# Editing a minibinder against ribonuclease M5

This site on ribonuclease M5 from Fusobacterium nucleatum subsp. nucleatum posed a problem of mixed chemistry. Leucine, methionine and isoleucine offered a small greasy patch, but aspartates, lysines and glycine-bearing stretches of backbone lay close by. A binder covering such a surface has to bury hydrocarbon while compensating polar groups for the water they lose.

Every structure and binding effect described here was predicted by computation, and none was measured.

Target sequence: MKKKIKEVIVVEGKDDISAVKNAVDAEVFQVNGHAVRKNKSIEILKLAYENKGLIILTDPDYAGEEIRKYLCKHFPNAKNAYISRVSGTKDGDIGVENASPEDIITALEKARFSLDNSVNIFNLDLMMDYNLIGKDNSADLRSLLGAELGIGYSNGKQFMAKLNRYGISLEEFKKAYEKINMK

Starting binder: HLSRPERAVRAMRQNHRDMVAAGYNFTLEEMAATLETSEQGAALRAILEGDDEDLDEEEEEEEDEELSQIFFEAGVRILQRRREARRQ

Folding the sequences together gives this model.
Amino acid sequence: MKKKIKEVIVVEGKDDISAVKNAVDAEVFQVNGHAVRKNKSIEILKLAYENKGLIILTDPDYAGEEIRKYLCKHFPNAKNAYISRVSGTKDGDIGVENASPEDIITALEKARFSLDNSVNIFNLDLMMDYNLIGKDNSADLRSLLGAELGIGYSNGKQFMAKLNRYGISLEEFKKAYEKINMK
Amino acid sequence: HLSRPERAVRAMRQNHRDMVAAGYNFTLEEMAATLETSEQGAALRAILEGDDEDLDEEEEEEEDEELSQIFFEAGVRILQRRREARRQ
């Protein structure tokens, strides 16, 4: 049974998300090196940092360390997990996705992750109940609600994931939902 | 390196695994029926019939995300039909 980790784990690539989720039960946020400096990823990550905490697990190379330095400047209490270059290299390719599940678990344990005993609040039934997926106007509602919650617009699959990843409470969600529907 | 049809099958299977893991299930027959008549099916056919020449890595990732969203929404449509049937 995979350990459930409270903190949001920050990685660089799409394949890193899969590798981490194979090793542990955790919310994972992907940062792009160019995007983290150019857009508002920092504001989105702030919600996760304040509500759940962060563990930074970037690639074991120069670019990954530069991203880590940047994130630590904004999030000084973020926890740091490290994959060695040996563990993260396969056929000359460097990345967290190349590390074994055991190496990923070890890195996260050394970062002293917090166990999470909670369950995900937001599931498909709740999304359908609030018309945030599966209706003609769902995209418009996600746009309005995402702006109100400070998580931006995303498709239905990603919107549900963001609500859980950033630790949005049901109370906060309902308050925002009422606000976007007030006339 | 997977072909576009193979990437579509991968996306379909991953969506099904994700939904089963979350406690929701449907059959391949239900998915196929939904794709025959829905906006999601039309979107899938448009991708499969479109020009896939010279996709770079970023463009392929965007297409994979679109495929993922198509199957997600089709699965949601199946689940909504069941919810509507239970209320009758």
């Amino acid at each position: 049974m995979k350990k459930k980790i409270k903190e949001v784990i920050v990685v660089e690539g799409k394949d890193d998300i899969s590798a981490v989720k194979n090793a542990v039960d955790a919310e994972v946020f992907q940062v792009n090196g160019h995007a983290v400096r150019k857009n508002k990823s920092i504001e989105i990550l702030k919600l996760a940092y304040e509500n759940k905490g962060l563990i930074i697990l970037t690639d074991p190379d120069y670019a990954g360390e530069e991203i880590r330095k940047y994130l630590c400047k904004h999030f000084p209490n973020a926890k740091n997990a490290y994959i060695s270059r040996v563990s993260g290299t396969k056929d000359g390719d460097i990345g967290v996705e190349n590390a074994s599940p055991e190496d990923i678990i070890t890195a996260l344990e050394k970062a002293r992750f917090s166990l999470d005993n909670s369950v995900n609040i937001f599931n498909l039934d709740l999304m359908m109940d609030y018309n945030l997926i599966g209706k003609d106007n769902s995209a418009d509602l996600r746009s309005l609600l995402g702006a109100e919650l400070g998580i931006g617009y995303s498709n239905g699959k990603q919107f549900m994931a963001k609500l859980n990843r950033y630790g949005i409470s049901l109370e906060e969600f309902k308050k925002a939902y009422e606000k976007i529907n007030m006339k | 390196h997977l072909s576009r049809p193979e990437r579509a099958v991968r996306a379909m299977r991953q969506n099904h695994r994700d939904m089963v893991a979350a406690g929701y299930n449907f059959t391949l027959e239900e998915m196929a029926a939904t794709l025959e008549t829905s906006e999601q099916g039309a979107a899938l056919r448009a991708i499969l019939e479109g020009d896939d020449e010279d996709l770079d890595e970023e463009e392929e990732e965007e297409e994979d995300e679109e495929l993922s969203q198509i199957f997600f929404e089709a699965g949601v449509r199946i689940l909504q039909r069941r919810r509507e049937a239970r209320r009758q």

The 88-residue binder met the target mainly through its fourth helix, helped by M19 in its first helix and Y24 in a loop. All edits were to the binder, and every residue numbered above 88 belongs to the target. Each mutant was made from the best design so far, called the parent sequence.

## E65T, F72Y and Q80L

On the fourth helix, E65 had hydrogen-bonded to the target's N155 and Q158, F72 had rested against L124, I133, G156 and K157, and Q80 against M128 and G134. The binder bearing these edits was predicted to stick about as well as the parent sequence, which was retained.

The mutant could not be placed reliably on the target, so its contacts offered no explanation.

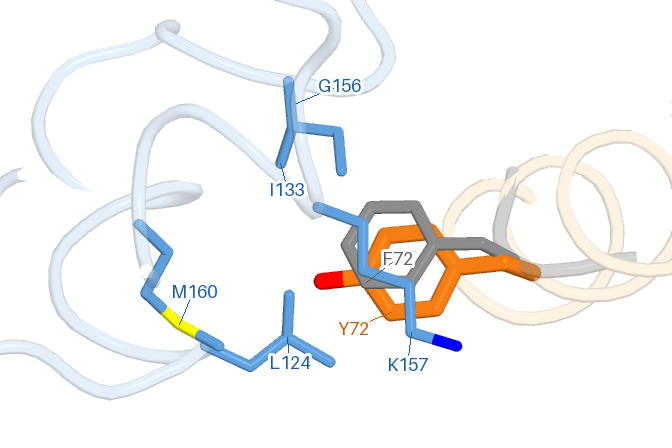
F72Y, with the old side chain in gray, the new one in orange, and target residues L124, I133, G156, K157 and M160 in blue. Throughout, dashed lines are the polar contacts of just the one model drawn; only those that persist from model to model count as bonds in the text.

## D56S, Q69E and Q80M

D56 sat in a loop with no lasting target contact. Q69, on the fourth helix, had touched and hydrogen-bonded to the target's N155, while Q80 lay against M128 and G134. The predicted effect on binding was a large improvement, and this mutant became the parent sequence.

E69 stayed against N155 and gained hydrogen bonds to the backbone of G156 and K157. Those residues begin a target helix, where exposed NH groups would suit a carboxylate. M80 lay against M128 and K135, and the binder's N15 gained a hydrogen bond to K157. The glutamate was a plausible contributor, but the three edits shared the credit.

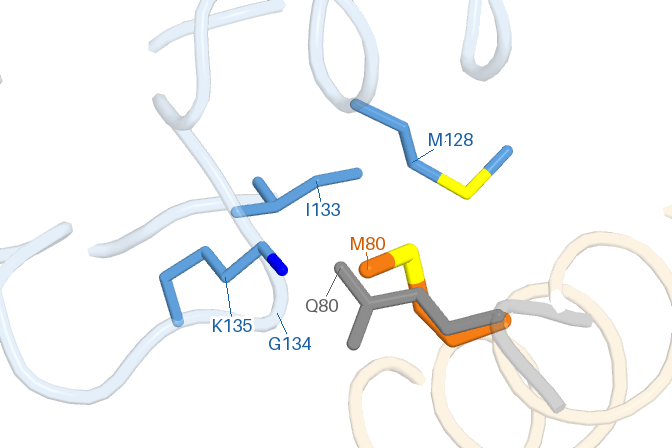
Q80M beside target residues M128, I133, G134 and K135.

## H1Q and Q40N

Neither H1, at the binder's tip, nor Q40, in its third helix, had kept contact with the target. Computed binding was essentially unaltered, and the edits were dropped.

The new residues also stayed clear of the interface, which probably explained the tie. Binder E57 came near target D15, and binder R87 near target K135, without an evident cost from these like charges.

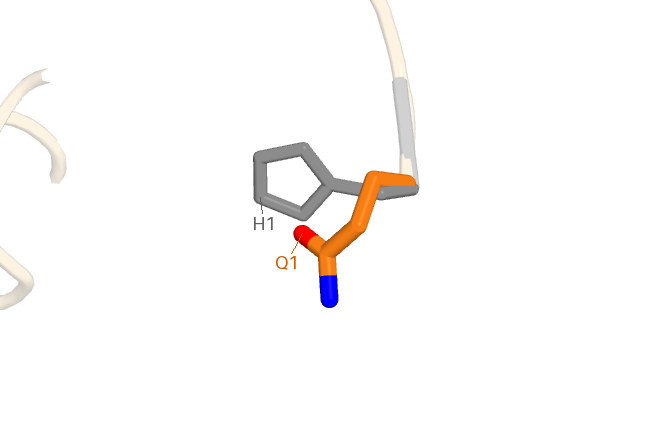
H1Q, with the old binder overlaid on the new pose and no target residue near enough to draw.

## D18E and E73Q

D18, on the first helix, had only grazed the target's K157, and E73, on the fourth, had no regular partner. The binder bearing both edits was predicted to stick slightly better and became the parent sequence.

E18 formed a salt bridge with K157, presumably because the extra methylene brought its charge within reach. Q73 brushed G134 and G156. Either edit could have supplied the small gain.

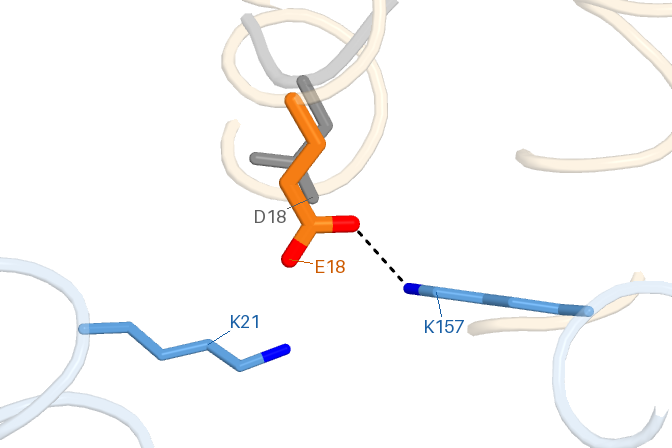
D18E with target residues K21 and K157.

## Y24W and E69Y

Y24 had nestled against the target's L124 and D125, hydrogen-bonding to the side chain and backbone of D125. E69 had engaged N155 and the backbone of G156 and K157. The predicted effect was a large impairment, so the parent sequence stood.

No dependable bound arrangement emerged. Tryptophan lacks tyrosine's hydroxyl and tyrosine lacks glutamate's charge, so both edits may have traded well-placed polar groups for awkward bulk.

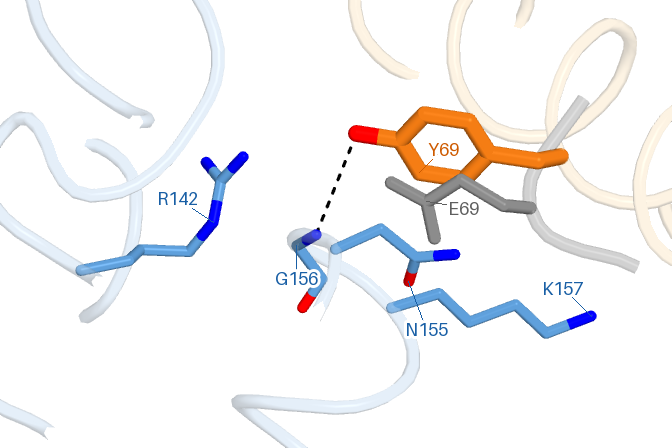
E69Y near target residues R142, N155, G156 and K157.

## E69S and L79V

E69 had bonded to the target backbone beside N155, while L79, farther along the fourth helix, had leaned on M128. Computed binding was far weaker, and neither edit was kept.

S69 only skimmed N155, apparently too short to reach the backbone. V79 still touched L124 and M128. Some contacts formed elsewhere, including a salt bridge from binder R87 to target D129, but M19 and F72 lost L124, and F72 also lost G156. This suggested a shifted, poorer fit, to which either edit could have contributed.

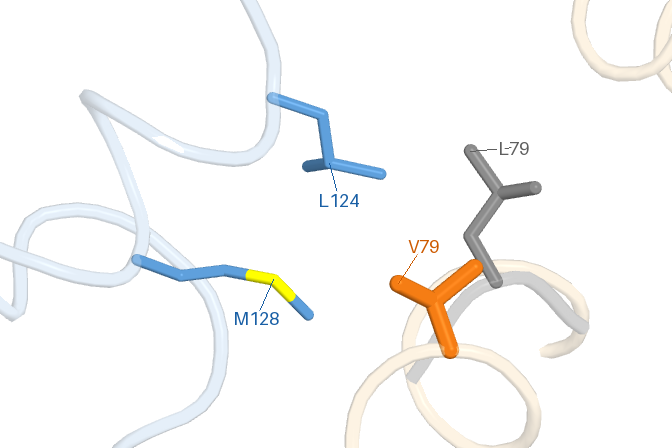
L79V with target residues L124 and M128.

## Y24K and M80L

Y24 had covered the target's L124 and hydrogen-bonded to D125, and M80 had lain against M128 and K135. The binder bearing this pair was predicted to stick less well than the parent sequence and was set aside.

K24 made a salt bridge with D125 but gave up the ring's packing, while L80 touched M128 and G134. Binder residues Q14 and R17 picked up the target's E109, as N15 and E69 lost their hydrogen bonds to K157 and F72 lost M160. The new charge pairing apparently did not repay those losses.

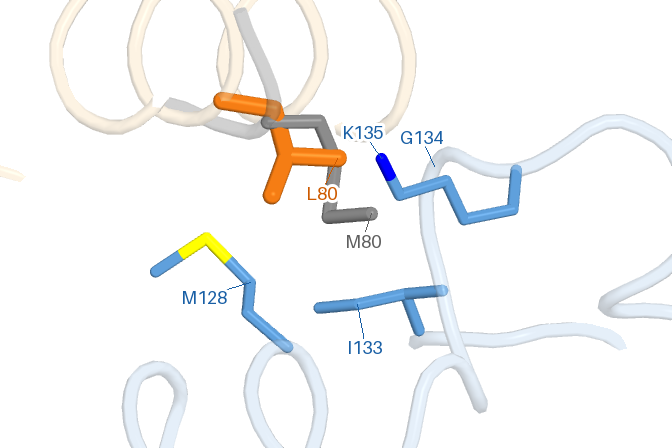
M80L near target residues M128, I133, G134 and K135, with the old binder overlaid on the new pose.

## Y24H, E61W and V76S

Y24 had engaged the target's L124 and D125. On the fourth helix, E61 had made glancing contact with target K14, and V76 had sat against I133. The modelled effect was a large impairment, leaving the parent sequence in place.

The mutant's position on the target was uncertain. Histidine may have fallen short of tyrosine's hydrogen bonds, and serine would cover I133 poorly, but the bulky tryptophan could also have interfered.

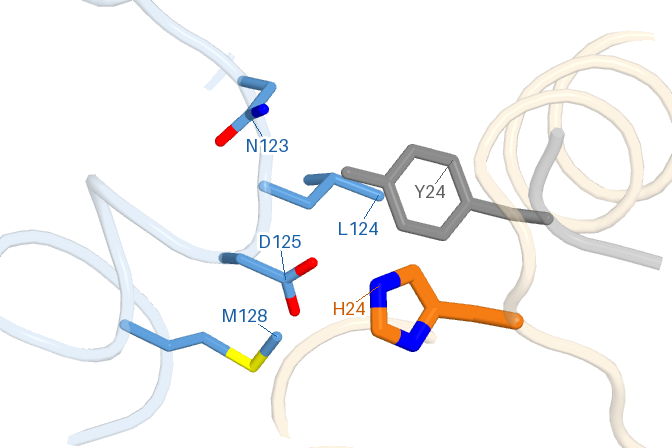
Y24H with target residues N123, L124, D125 and M128.

## F72H and Q73E

F72 had fitted among the target's L124, I133, G156, K157 and M160, while Q73 lightly touched G134 and G156. Computed binding was far weaker, and the mutant was discarded.

There was no trustworthy pose to inspect. Earlier parent sequences had carried E73, so suspicion fell mainly on putting a smaller, polar histidine into largely hydrophobic surroundings, though that edit was never tested alone.

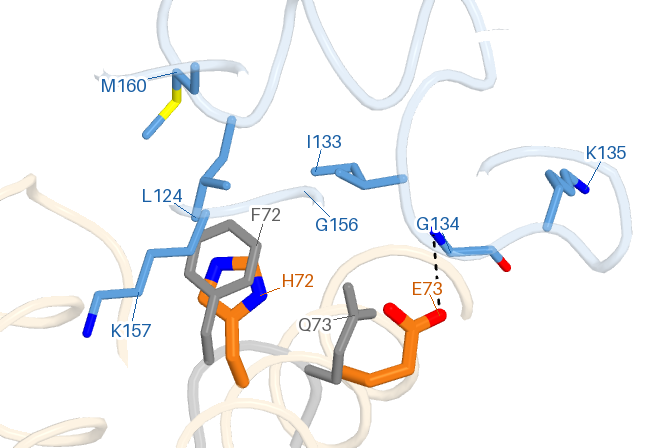
F72H and Q73E among target residues L124, I133, G134, G156, K157 and M160.

## E69T and Q73S

E69 had rested on the target's N155 and bonded to the backbone of G156 and K157, with Q73 at the fringe of G134 and G156. The predicted effect was a large impairment, and the parent sequence was kept.

T69 scarcely reached N155, and S73 had no lasting partner. Binder N15 lost K157, and F72 lost I133 and M160. New salt bridges from binder E84 and R87 to target K135 and D129, respectively, did not compensate. Like serine, threonine probably lacked the reach and charge for this position.

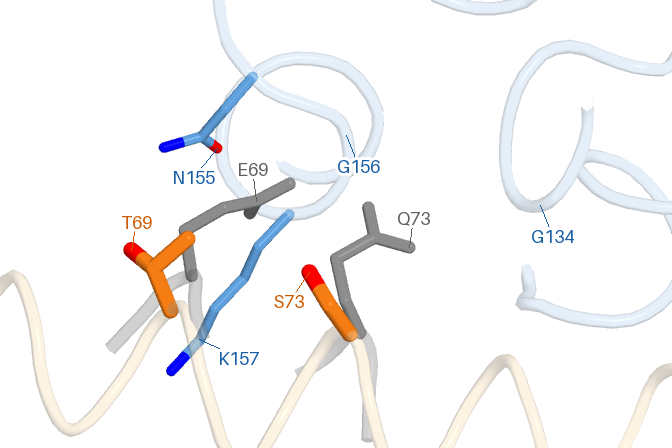
E69T and Q73S with target residues G134, N155, G156 and K157.

## E69M and Q73S

Methionine now replaced the backbone-bonding E69, and serine again replaced the lightly engaged Q73. The binder bearing these edits was predicted to stick less well than the parent sequence and was not carried forward.

M69 lay against the target's N155 without bonding to the backbone, and S73 again found no partner. Binder N15 and S68 lost their hydrogen bonds to K157, and M19 lost L124. Because only position 69 differed from the previous mutant, the milder predicted loss favored methionine over threonine. Length seemed to preserve some packing without replacing the carboxylate.

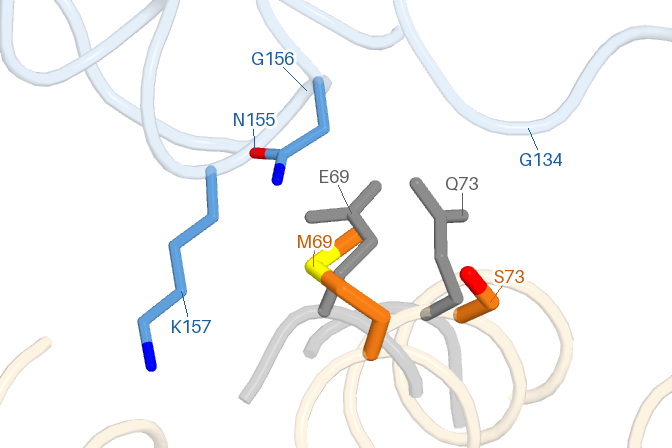
E69M and Q73S with target residues G134, N155, G156 and K157.

## E61Y, V76L and R83Y

E61 had grazed the target's K14, and V76 had touched I133. R83, late in the fourth helix, had lain on M128 and formed salt bridges with D125 and D129. Computed binding was far weaker, so all three edits were dropped.

No reliable placement was found. Tyrosine could not have kept those salt bridges, making it a likely culprit, although crowding from the larger residues at 61 and 76 was also possible.

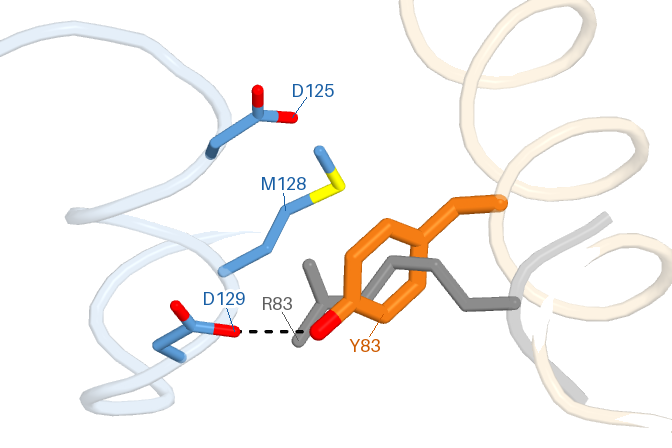
R83Y with target residues D125, M128 and D129.

## E65D and M80R

E65 by now only brushed the target's N155 and Q158, while M80 rested on M128 and K135. The predicted effect was an improvement, and this mutant became the parent sequence.

D65 remained just as marginal. R80 lay along M128, G134 and K135 and hydrogen-bonded to the backbone of M128 and I133. Arginine's long stem can cover a greasy surface while its tip reaches backbone carbonyls, which may have outweighed its closeness to the positive K135. The contacts pointed to R80, but a contribution from D65 could not be excluded.

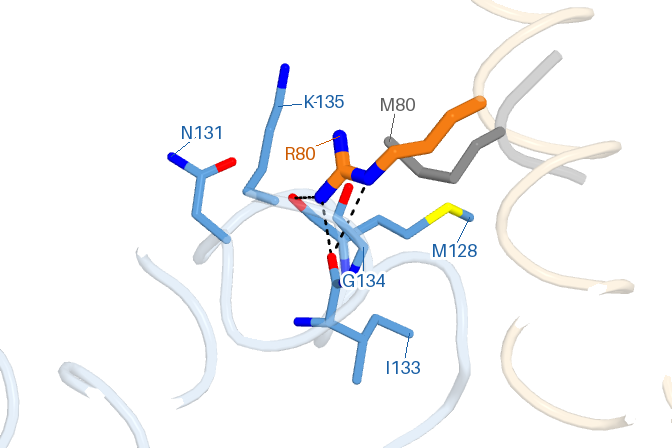
M80R with target residues M128, N131, I133, G134 and K135.

## D52E, D65E and R80M

D52 sat in a loop without a regular target partner, D65 had skimmed N155 and Q158, and R80 had bonded to the backbone of M128 and I133. Computed binding was weaker, and the parent sequence stayed.

E52 remained unengaged and E65 peripheral. M80 touched M128 and K135 but could not make arginine's hydrogen bonds, and binder V76 lost M128. Since this mutant reversed the preceding pair of edits, it supported their joint value without separating them.

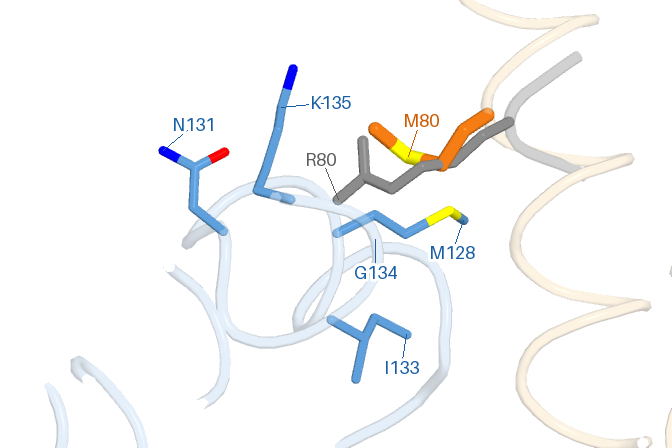
R80M with target residues M128, N131, I133, G134 and K135.

## The design with D18E, D56S, E65D, Q69E, E73Q and Q80R

The best design overall carried these six edits. It was predicted to bind far better than the starting binder, with moderate confidence in its modelled interface.

Final binder: HLSRPERAVRAMRQNHREMVAAGYNFTLEEMAATLETSEQGAALRAILEGDDEDLSEEEEEEEDDELSEIFFQAGVRILRRRREARRQ

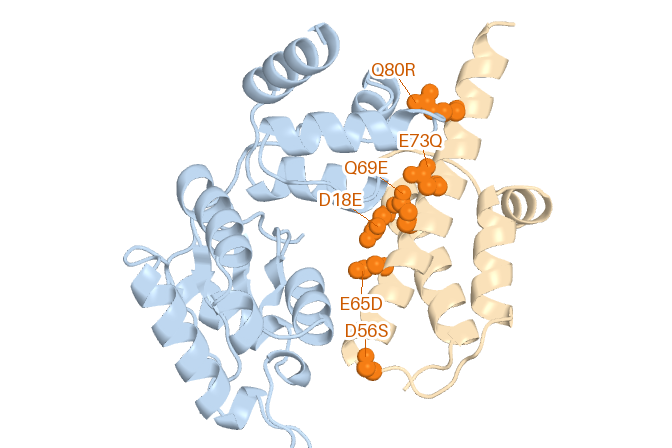
The final complex, with the target in pale blue, the binder in pale orange, and side chains that differ from the start as orange spheres.

## What this target wanted from a binder

The predictions favored a hydrophobic center, with binder F72, V76 and L79, assisted by M19, covering the target's L124, M128, I133 and M160. Beside it, tyrosine at binder position 24 combined ring packing with hydrogen bonds to D125.

Around that center, they favored long, charged side chains. Glutamate at 69 met the target backbone at G156 and K157, while glutamate at 18 joined binder N15 and S68 around K157. Arginine at 80 reached the backbone of M128 and I133, and arginine at 83 paired with D125 and D129.

The predictions disfavored mutants that replaced E69 or Y24, put polar residues at 72 or 76, or removed the charge at 83, and new salt bridges at the rim did not rescue a disturbed center. Because edits always came in groups, these preferences remain inferences about individual positions.